# Mutating a minibinder against a CHRD domain-containing protein

The target is a CHRD domain-containing protein from Pseudomonadota.

Target sequence: MKINGLLKIALSLGVIAGATSALADEVKVQLAGSQEVPPVATEARGAADLVVNSDMTVSGKVTTTGVAATMAHIHIGKAGTNGPIALGLIRGAEGEWLVGPGAGFTEAQYAAYKAGELYFNVHSAEHKGGEIRGQIVPPPAGAMSPRQNY

Starting binder sequence: MTEEERERERDRERLAYLFRQIRRAARRGNARRLRRLARRYLRYYVPAMERQYEETKELGGDPELFRQAVPATMGQFAARVRRLLRRIAAA

Here is the predicted structure of the unmutated complex.
């Protein structure tokens, strides 16, 4: 009897919290010169972590090695194409590029994210159009997690 | 840590603080404060990015990419602020 009252409250609060939590994507991206258009021969590498929330806010970072990076961005474009800047990254510590505070996608950019049509790009003086690139691919919609814990 | 790294951290912390206050104003339905804070955010955002551009210029960074990135990010931020204001007006 008292358990039922507490369960209603917990489900109500859990539904709100769960809905917010269940709609966050965690995306890992590898950046390489082979993904540039045209491809760039380089030993530089990058790895990015991106969190995309259901309210279209984003957070994350890119870590790079072997590149004297001048700038880093998220761009709009399908794999094999180039496109405009969607979001500038902020220089952090050495080899680190940060999604800035308050960053998020517009509705059009969020749709592009869901379609796999955004990419990270890291620029250098030698490669002003980009030295290493990584396509941002959302996790499969509706796919079960490899962890099926209940 | 270099002085440039400390300045970048201070810029980032200021912008993070302002964005937290924007979210608070949105939760409280305070549209006037939200607009004021959004204008302050942008007033600090531009000089913060100019400082990073000056650092980048010595490394051979492309000024055209900087000129594209700042307006793109400001437009994205403004769109999000407009969305928050619409939600307040509809409440």
């Amino acid at each position: 009897m008292k358990i039922n009252g507490l369960l209603k409250i917990a489900l109500s609060l859990g539904v709100i919290a769960g809905a917010t939590s269940a709609l966050a994507d965690e995306v890992k991206v590898q950046l390489a010169g082979s993904q540039e258009v045209p491809p760039v021969a380089t030993e530089a590498r990058g790895a990015a972590d991106l969190v995309v929330n259901s309210d279209m806010t984003v957070s994350g970072k890119v870590t790079t090695t072997g590149v004297a990076a001048t700038m880093a961005h998220i761009h709009i474009g399908k794999a094999g194409t180039n496109g405009p800047i969607a979001l500038g990254l902020i220089r952090g510590a050495e080899g680190e590029w940060l999604v800035g505070p308050g960053a998020g996608f517009t509705e059009a950019q969020y749709a592009a994210y869901k379609a796999g049509e955004l990419y990270f790009n890291v620029h250098s003086a030698e490669h002003k159009g980009g030295e290493i690139r990584g396509q941002i691919v959302p996790p499969p919609a509706g796919a079960m997690s490899p962890r099926q814990n209940y | 840590m270099t002085e440039e790294e400390r300045e970048r951290e201070r810029d980032r912390e200021r912008l993070a603080y302002l964005f937290r206050q924007i979210r608070r104003a949105a939760r409280r339905g305070n549209a006037r404060r939200l607009r004021r804070l959004a204008r302050r955010y942008l007033r600090y955002y531009v000089p913060a990015m100019e400082r990073q551009y000056e650092e980048t210029k010595e490394l051979g960074g492309d000024p055209e990419l900087f000129r594209q990135a700042v307006p793109a990010t400001m437009g994205q931020f403004a769109a999000r602020v407009r969305r928050l204001l619409r939600r307040i007006a509809a409440a």

All structures and binding effects here are computed estimates, and none has been tested by experiment.

## 1. Q to N at position 52

Q52, in the binder's second helix, packs against target I90 and R91 and hydrogen-bonds to the R91 backbone. The mutant is predicted to bind more weakly than the starting design, which remains the baseline. N52 only grazes both residues. Its amide, one methylene closer to the helix, probably cannot reach the target strand.

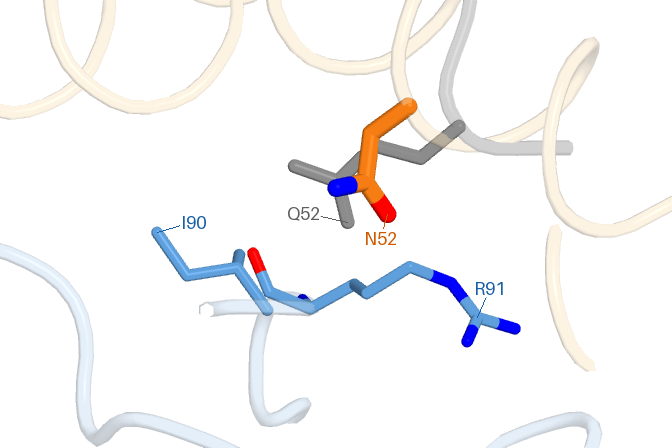
Q to N at position 52 near target I90 and R91, with the old side chain gray, the new one orange and target residues blue. Here and below, any dashes link polar atoms that lie close in one sampled model; the discussion ignores those that don't recur across predictions.

## 2. G to D at position 60

G60, in the loop between the binder's second and third helices, makes a backbone hydrogen bond to target K128. With aspartate here, the design is expected to be a weaker binder, so glycine stays. The binder adopts a different pose, with D60 against target P84. The loop may need glycine's small size or backbone freedom.

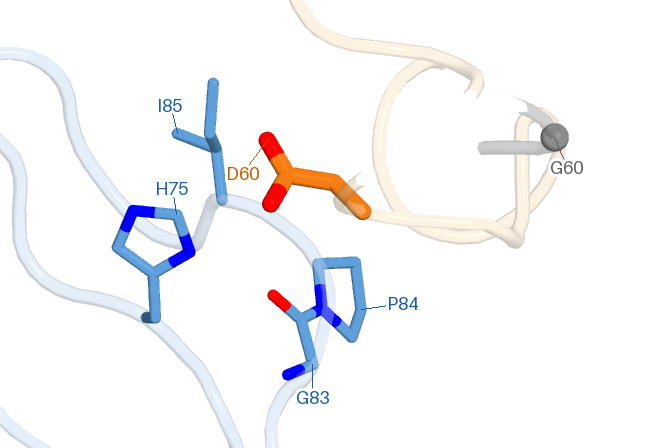
G to D at position 60 near target P84 and I85, with the old binder overlaid on the new pose.

## 3. Q to N at position 76

Q76, in the third helix, hydrogen-bonds to target Q109 and the A86 backbone, and packs against L87 and G104. This mutant is predicted to bind more tightly and becomes the baseline. N76 keeps both bonds and adds one to the G104 backbone, while binder E55 gains a salt bridge with target R91. The shorter amide seems better placed to link the two stretches of target backbone.

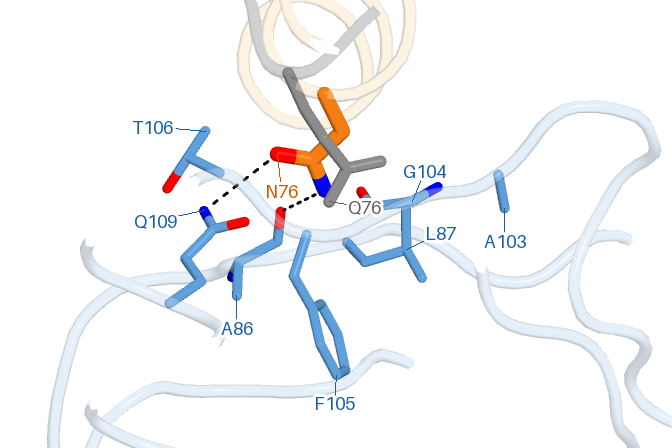
Q to N at position 76 among target A86, L87, G104 and Q109.

## 4. D to E at position 62

Binder loop residue D62 rests against target K128. Predicted binding is essentially unchanged, and the baseline keeps aspartate. E62 makes the same contact with the same charge, so the extra length appears to matter little.

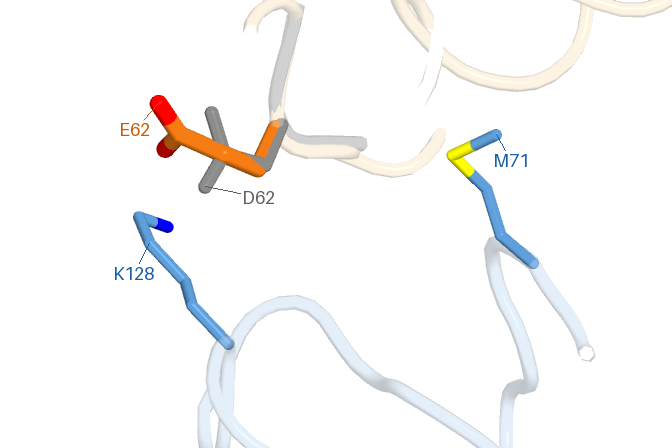
D to E at position 62 near target M71 and K128.

## 5. Q to Y at position 52

Binder Q52 still packs against target I90 and R91 and bonds to the R91 backbone. The tyrosine mutant is expected to be a weaker binder and is set aside. Y52 lies against target W97 instead, and binder T56 and N76 lose packing on target T70 and L87. Both replacements at 52 give up the backbone bond, suggesting that glutamine's reach and amide matter together.

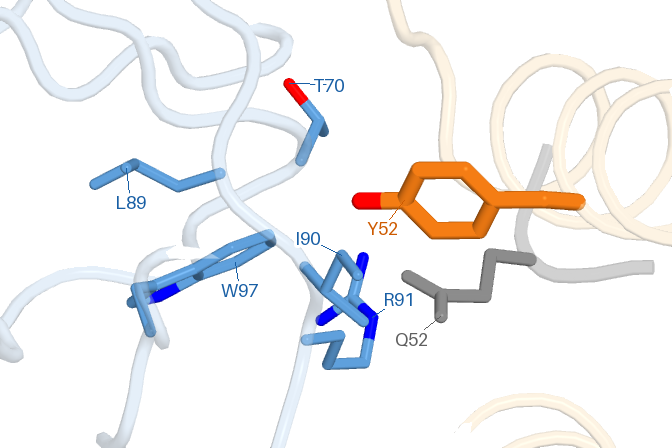
Q to Y at position 52 near target I90, R91 and W97.

## 6. L to Q at position 15

L15, in the binder's first helix, packs against target P101. The mutant is predicted to bind more weakly, so leucine is retained. Q15 still touches P101, but the pose shifts and binder Q52 loses its packing on target R91. A polar amide is probably a poorer partner for proline's nonpolar ring.

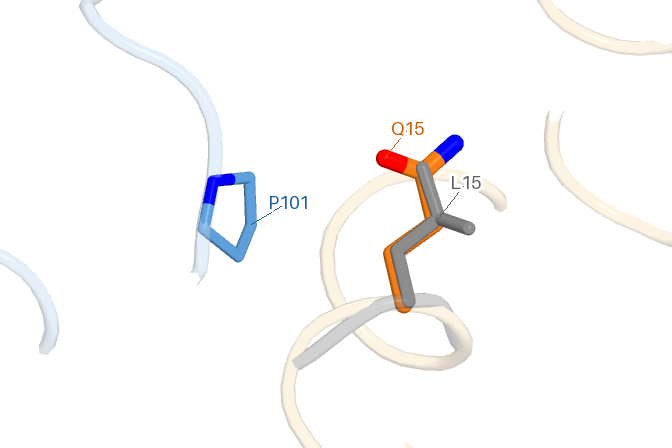
L to Q at position 15 beside target P101, with the old binder overlaid on the new pose.

## 7. G to Y at position 60

Binder G60 has no side chain and meets target K128 through a backbone hydrogen bond. Tyrosine is expected to make a much weaker binder, and the baseline stands. Y60 packs against target T70, M71, H123 and K128 and bonds to the K128 backbone, so the contacts do not explain the loss. As with aspartate, a side chain here may strain the loop.

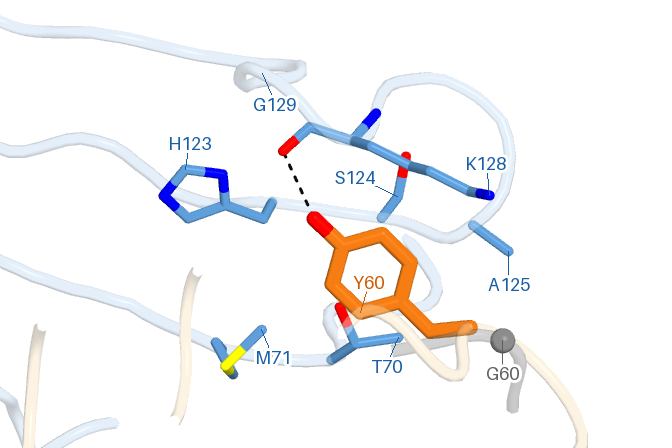
G to Y at position 60 among target T70, M71, H123 and K128.

## 8. T to M at position 56

T56, in the second helix, packs against target T70. The mutant is predicted to bind about as tightly as the baseline and is not adopted. M56 reaches target M71 as well, but binder Q52 loses its packing on target I90 and R91. The gain and loss may cancel.

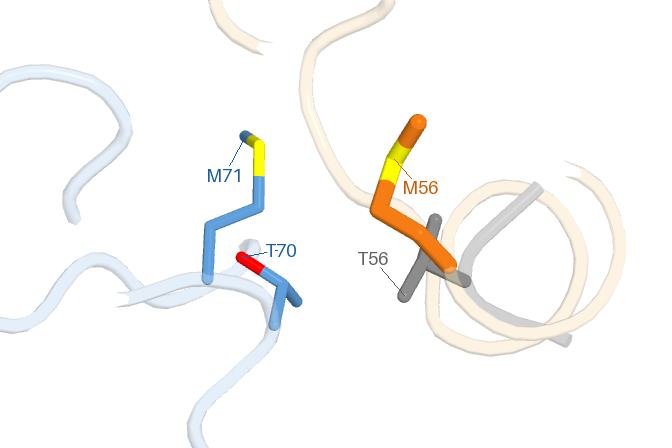
T to M at position 56 near target T70 and M71, with the old binder overlaid on the new pose.

## 9. G to A at position 61

Binder loop residue G61 only brushes target T70 and M71. The alanine mutant is expected to be a stronger binder and takes over as the baseline. A61 packs against T70, and binder T56 now also touches target R91. The methyl group likely fills a small gap and may steady the loop.

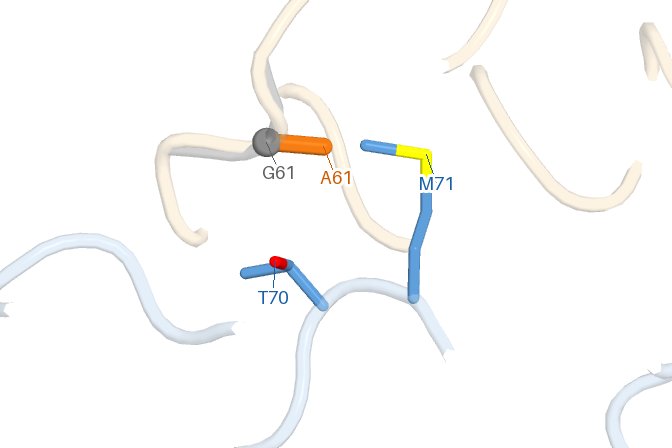
G to A at position 61 near target T70 and M71.

## 10. R to Q at position 12

R12, in the first helix, packs against target I90 and L98 and hydrogen-bonds to the R91 backbone. This mutant is predicted to bind far more weakly, and arginine stays. The pose changes, leaving Q12 bonded to target R91 and the T70 backbone and packed against R91 and W97. Arginine's long stem and hydrogen-bonding tip probably help anchor the original arrangement.

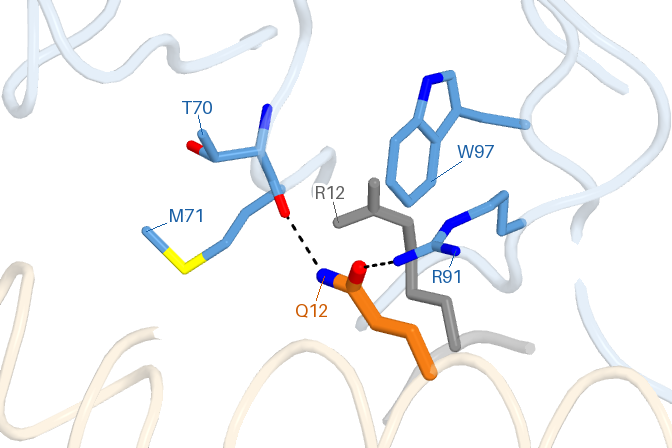
R to Q at position 12 near target T70, R91 and W97, with the old binder overlaid on the new pose.

## 11. L to R at position 59

L59, at the end of the second helix, makes only glancing contact with target A69, T70 and A125. Predicted binding hardly moves, so leucine remains. In a shifted pose, R59 bonds to the target's A69 backbone and forms a salt bridge with E94. It also approaches the positive R91 of the target, and that repulsion may offset the attraction.

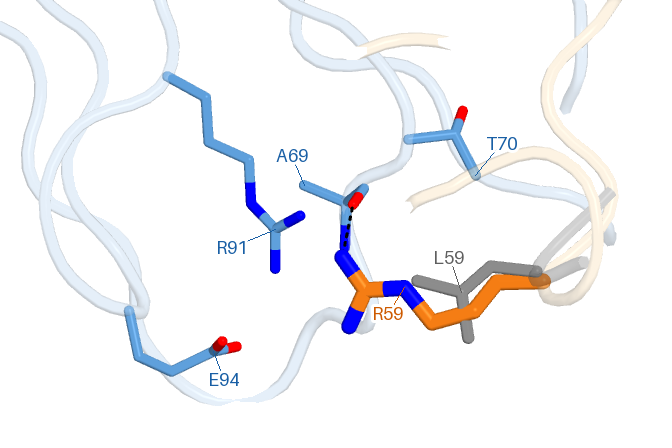
L to R at position 59 near target A69, R91 and E94.

## 12. A to Q at position 72

A72, in the third helix, packs against target I85. With glutamine, the design is predicted to bind more tightly, and it becomes the baseline. Q72 packs against target A86, and binder R80 trades a bond to the target's A103 backbone for a salt bridge with D55. These gains may outweigh the packing that binder Q52 and N76 lose on target I90 and L87.

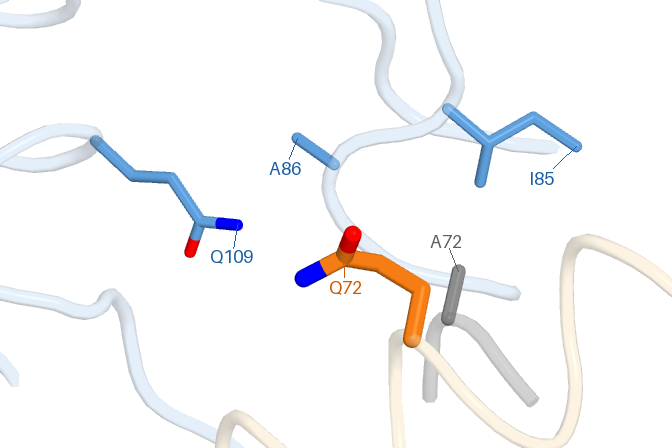
A to Q at position 72 near target I85, A86 and Q109.

## 13. T to S at position 56

Binder T56 now hydrogen-bonds to the target's T70 backbone and packs against T70 and R91. The mutant is expected to be neither a stronger nor a weaker binder, and threonine stays. S56 keeps the backbone bond and replaces the packing with a hydrogen bond to R91. Together with the methionine result, this suggests a tolerant position.

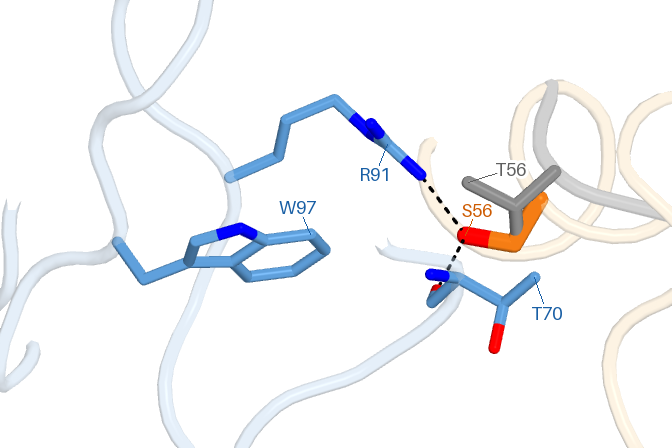
T to S at position 56 near target T70 and R91.

## 14. N to Q at position 76

Binder N76 hydrogen-bonds to target Q109 and the backbones of A86 and G104. Restoring glutamine is expected to give a much weaker binder, so the baseline holds. Q76 lacks the G104 bond, and binder T73 and R83 lose packing on target L87 and M56. The longer side chain may keep the third helix from settling against the target.

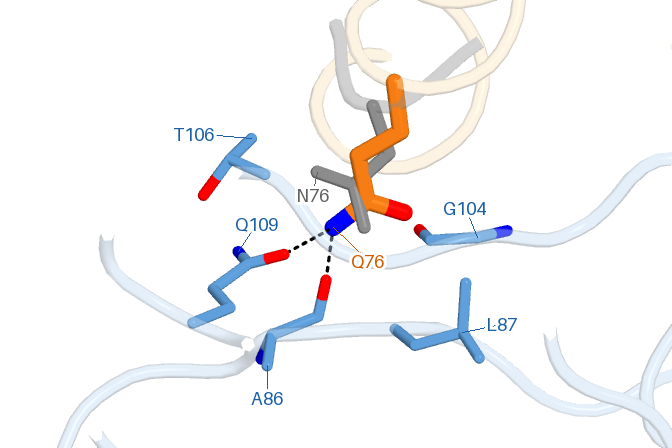
N to Q at position 76 among target A86, G104 and Q109.

## 15. R to G at position 67

R67, in the third helix, has no consistent contact with the target. The mutant is predicted to bind much as the baseline does and is not carried forward. G67 makes no steady contact either, which likely explains why so drastic a substitution has little effect.

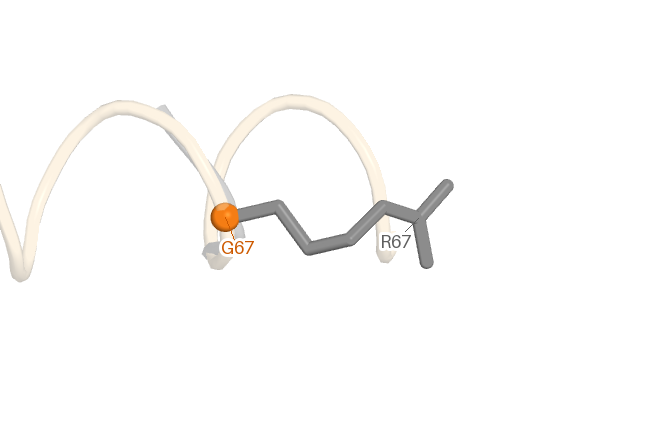
R to G at position 67, with no target residue close enough to draw.

## 16. N to L at position 76

The amide of binder N76 links target A86, G104 and Q109. The leucine mutant is predicted to bind more weakly, and asparagine is kept. L76 packs against target L87 but makes none of those hydrogen bonds, and binder L15 and R83 lose contact with target P101 and M56. Glutamine retains some of the bonds yet fares worse, so this site probably selects for compact shape as well as polarity.

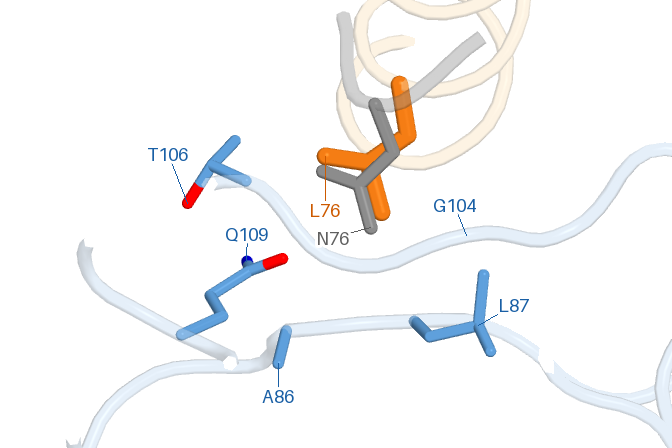
N to L at position 76 among target A86, L87, G104 and Q109.

## 17. R to K at position 83

R83, in the third helix, packs against target M56. No appreciable change in binding is predicted, and the baseline keeps arginine. K83 forms a salt bridge with target E107 instead, apparently an even exchange.

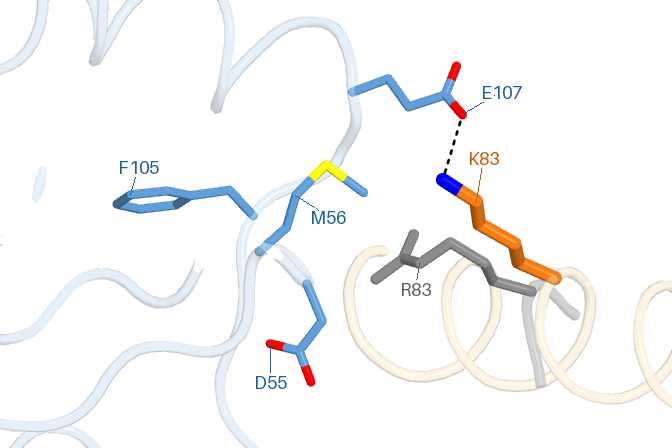
R to K at position 83 near target M56 and E107.

## The resulting design

The best design carries Q to N at position 76, G to A at position 61 and A to Q at position 72. It is predicted to bind far more tightly than the starting design, with a confidently modeled interface.

Final binder sequence: MTEEERERERDRERLAYLFRQIRRAARRGNARRLRRLARRYLRYYVPAMERQYEETKELGADPELFRQAVPQTMGNFAARVRRLLRRIAAA

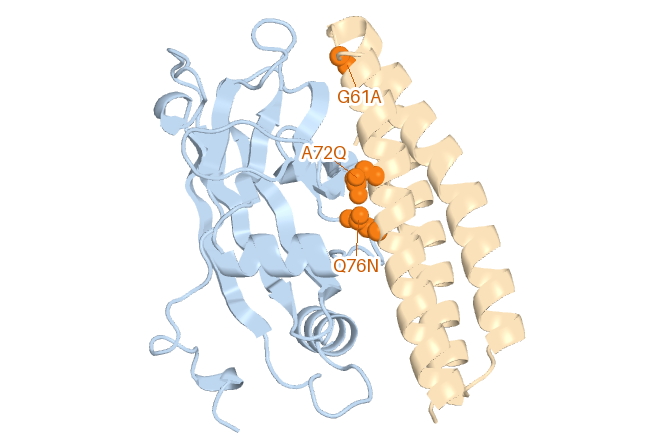
The final complex, with the target pale blue, the binder pale orange and the mutated side chains as orange spheres.

## What this target wants from a binder

The predictions favor side chains sized to hydrogen-bond with the target's exposed backbone. Binder position 76 does best with asparagine, which links target A86, G104 and Q109. Binder R12 and Q52 need their length and polar tips to reach the target's R91 backbone.

Packing supports these bonds. The models favor nonpolar leucine at binder position 15 against target P101, a small alanine at 61 against T70, and glutamine at 72 against A86. Binder E55 and R80 form salt bridges with target R91 and D55, though neither is mutated here. Binder positions 56, 59, 62, 67 and 83 tolerate the substitutions tried.

The predictions argue against replacing the binder's G60, shortening R12, making position 15 polar, putting asparagine or tyrosine at 52, or using glutamine or leucine at 76. Extra contacts alone do not ensure tighter predicted binding.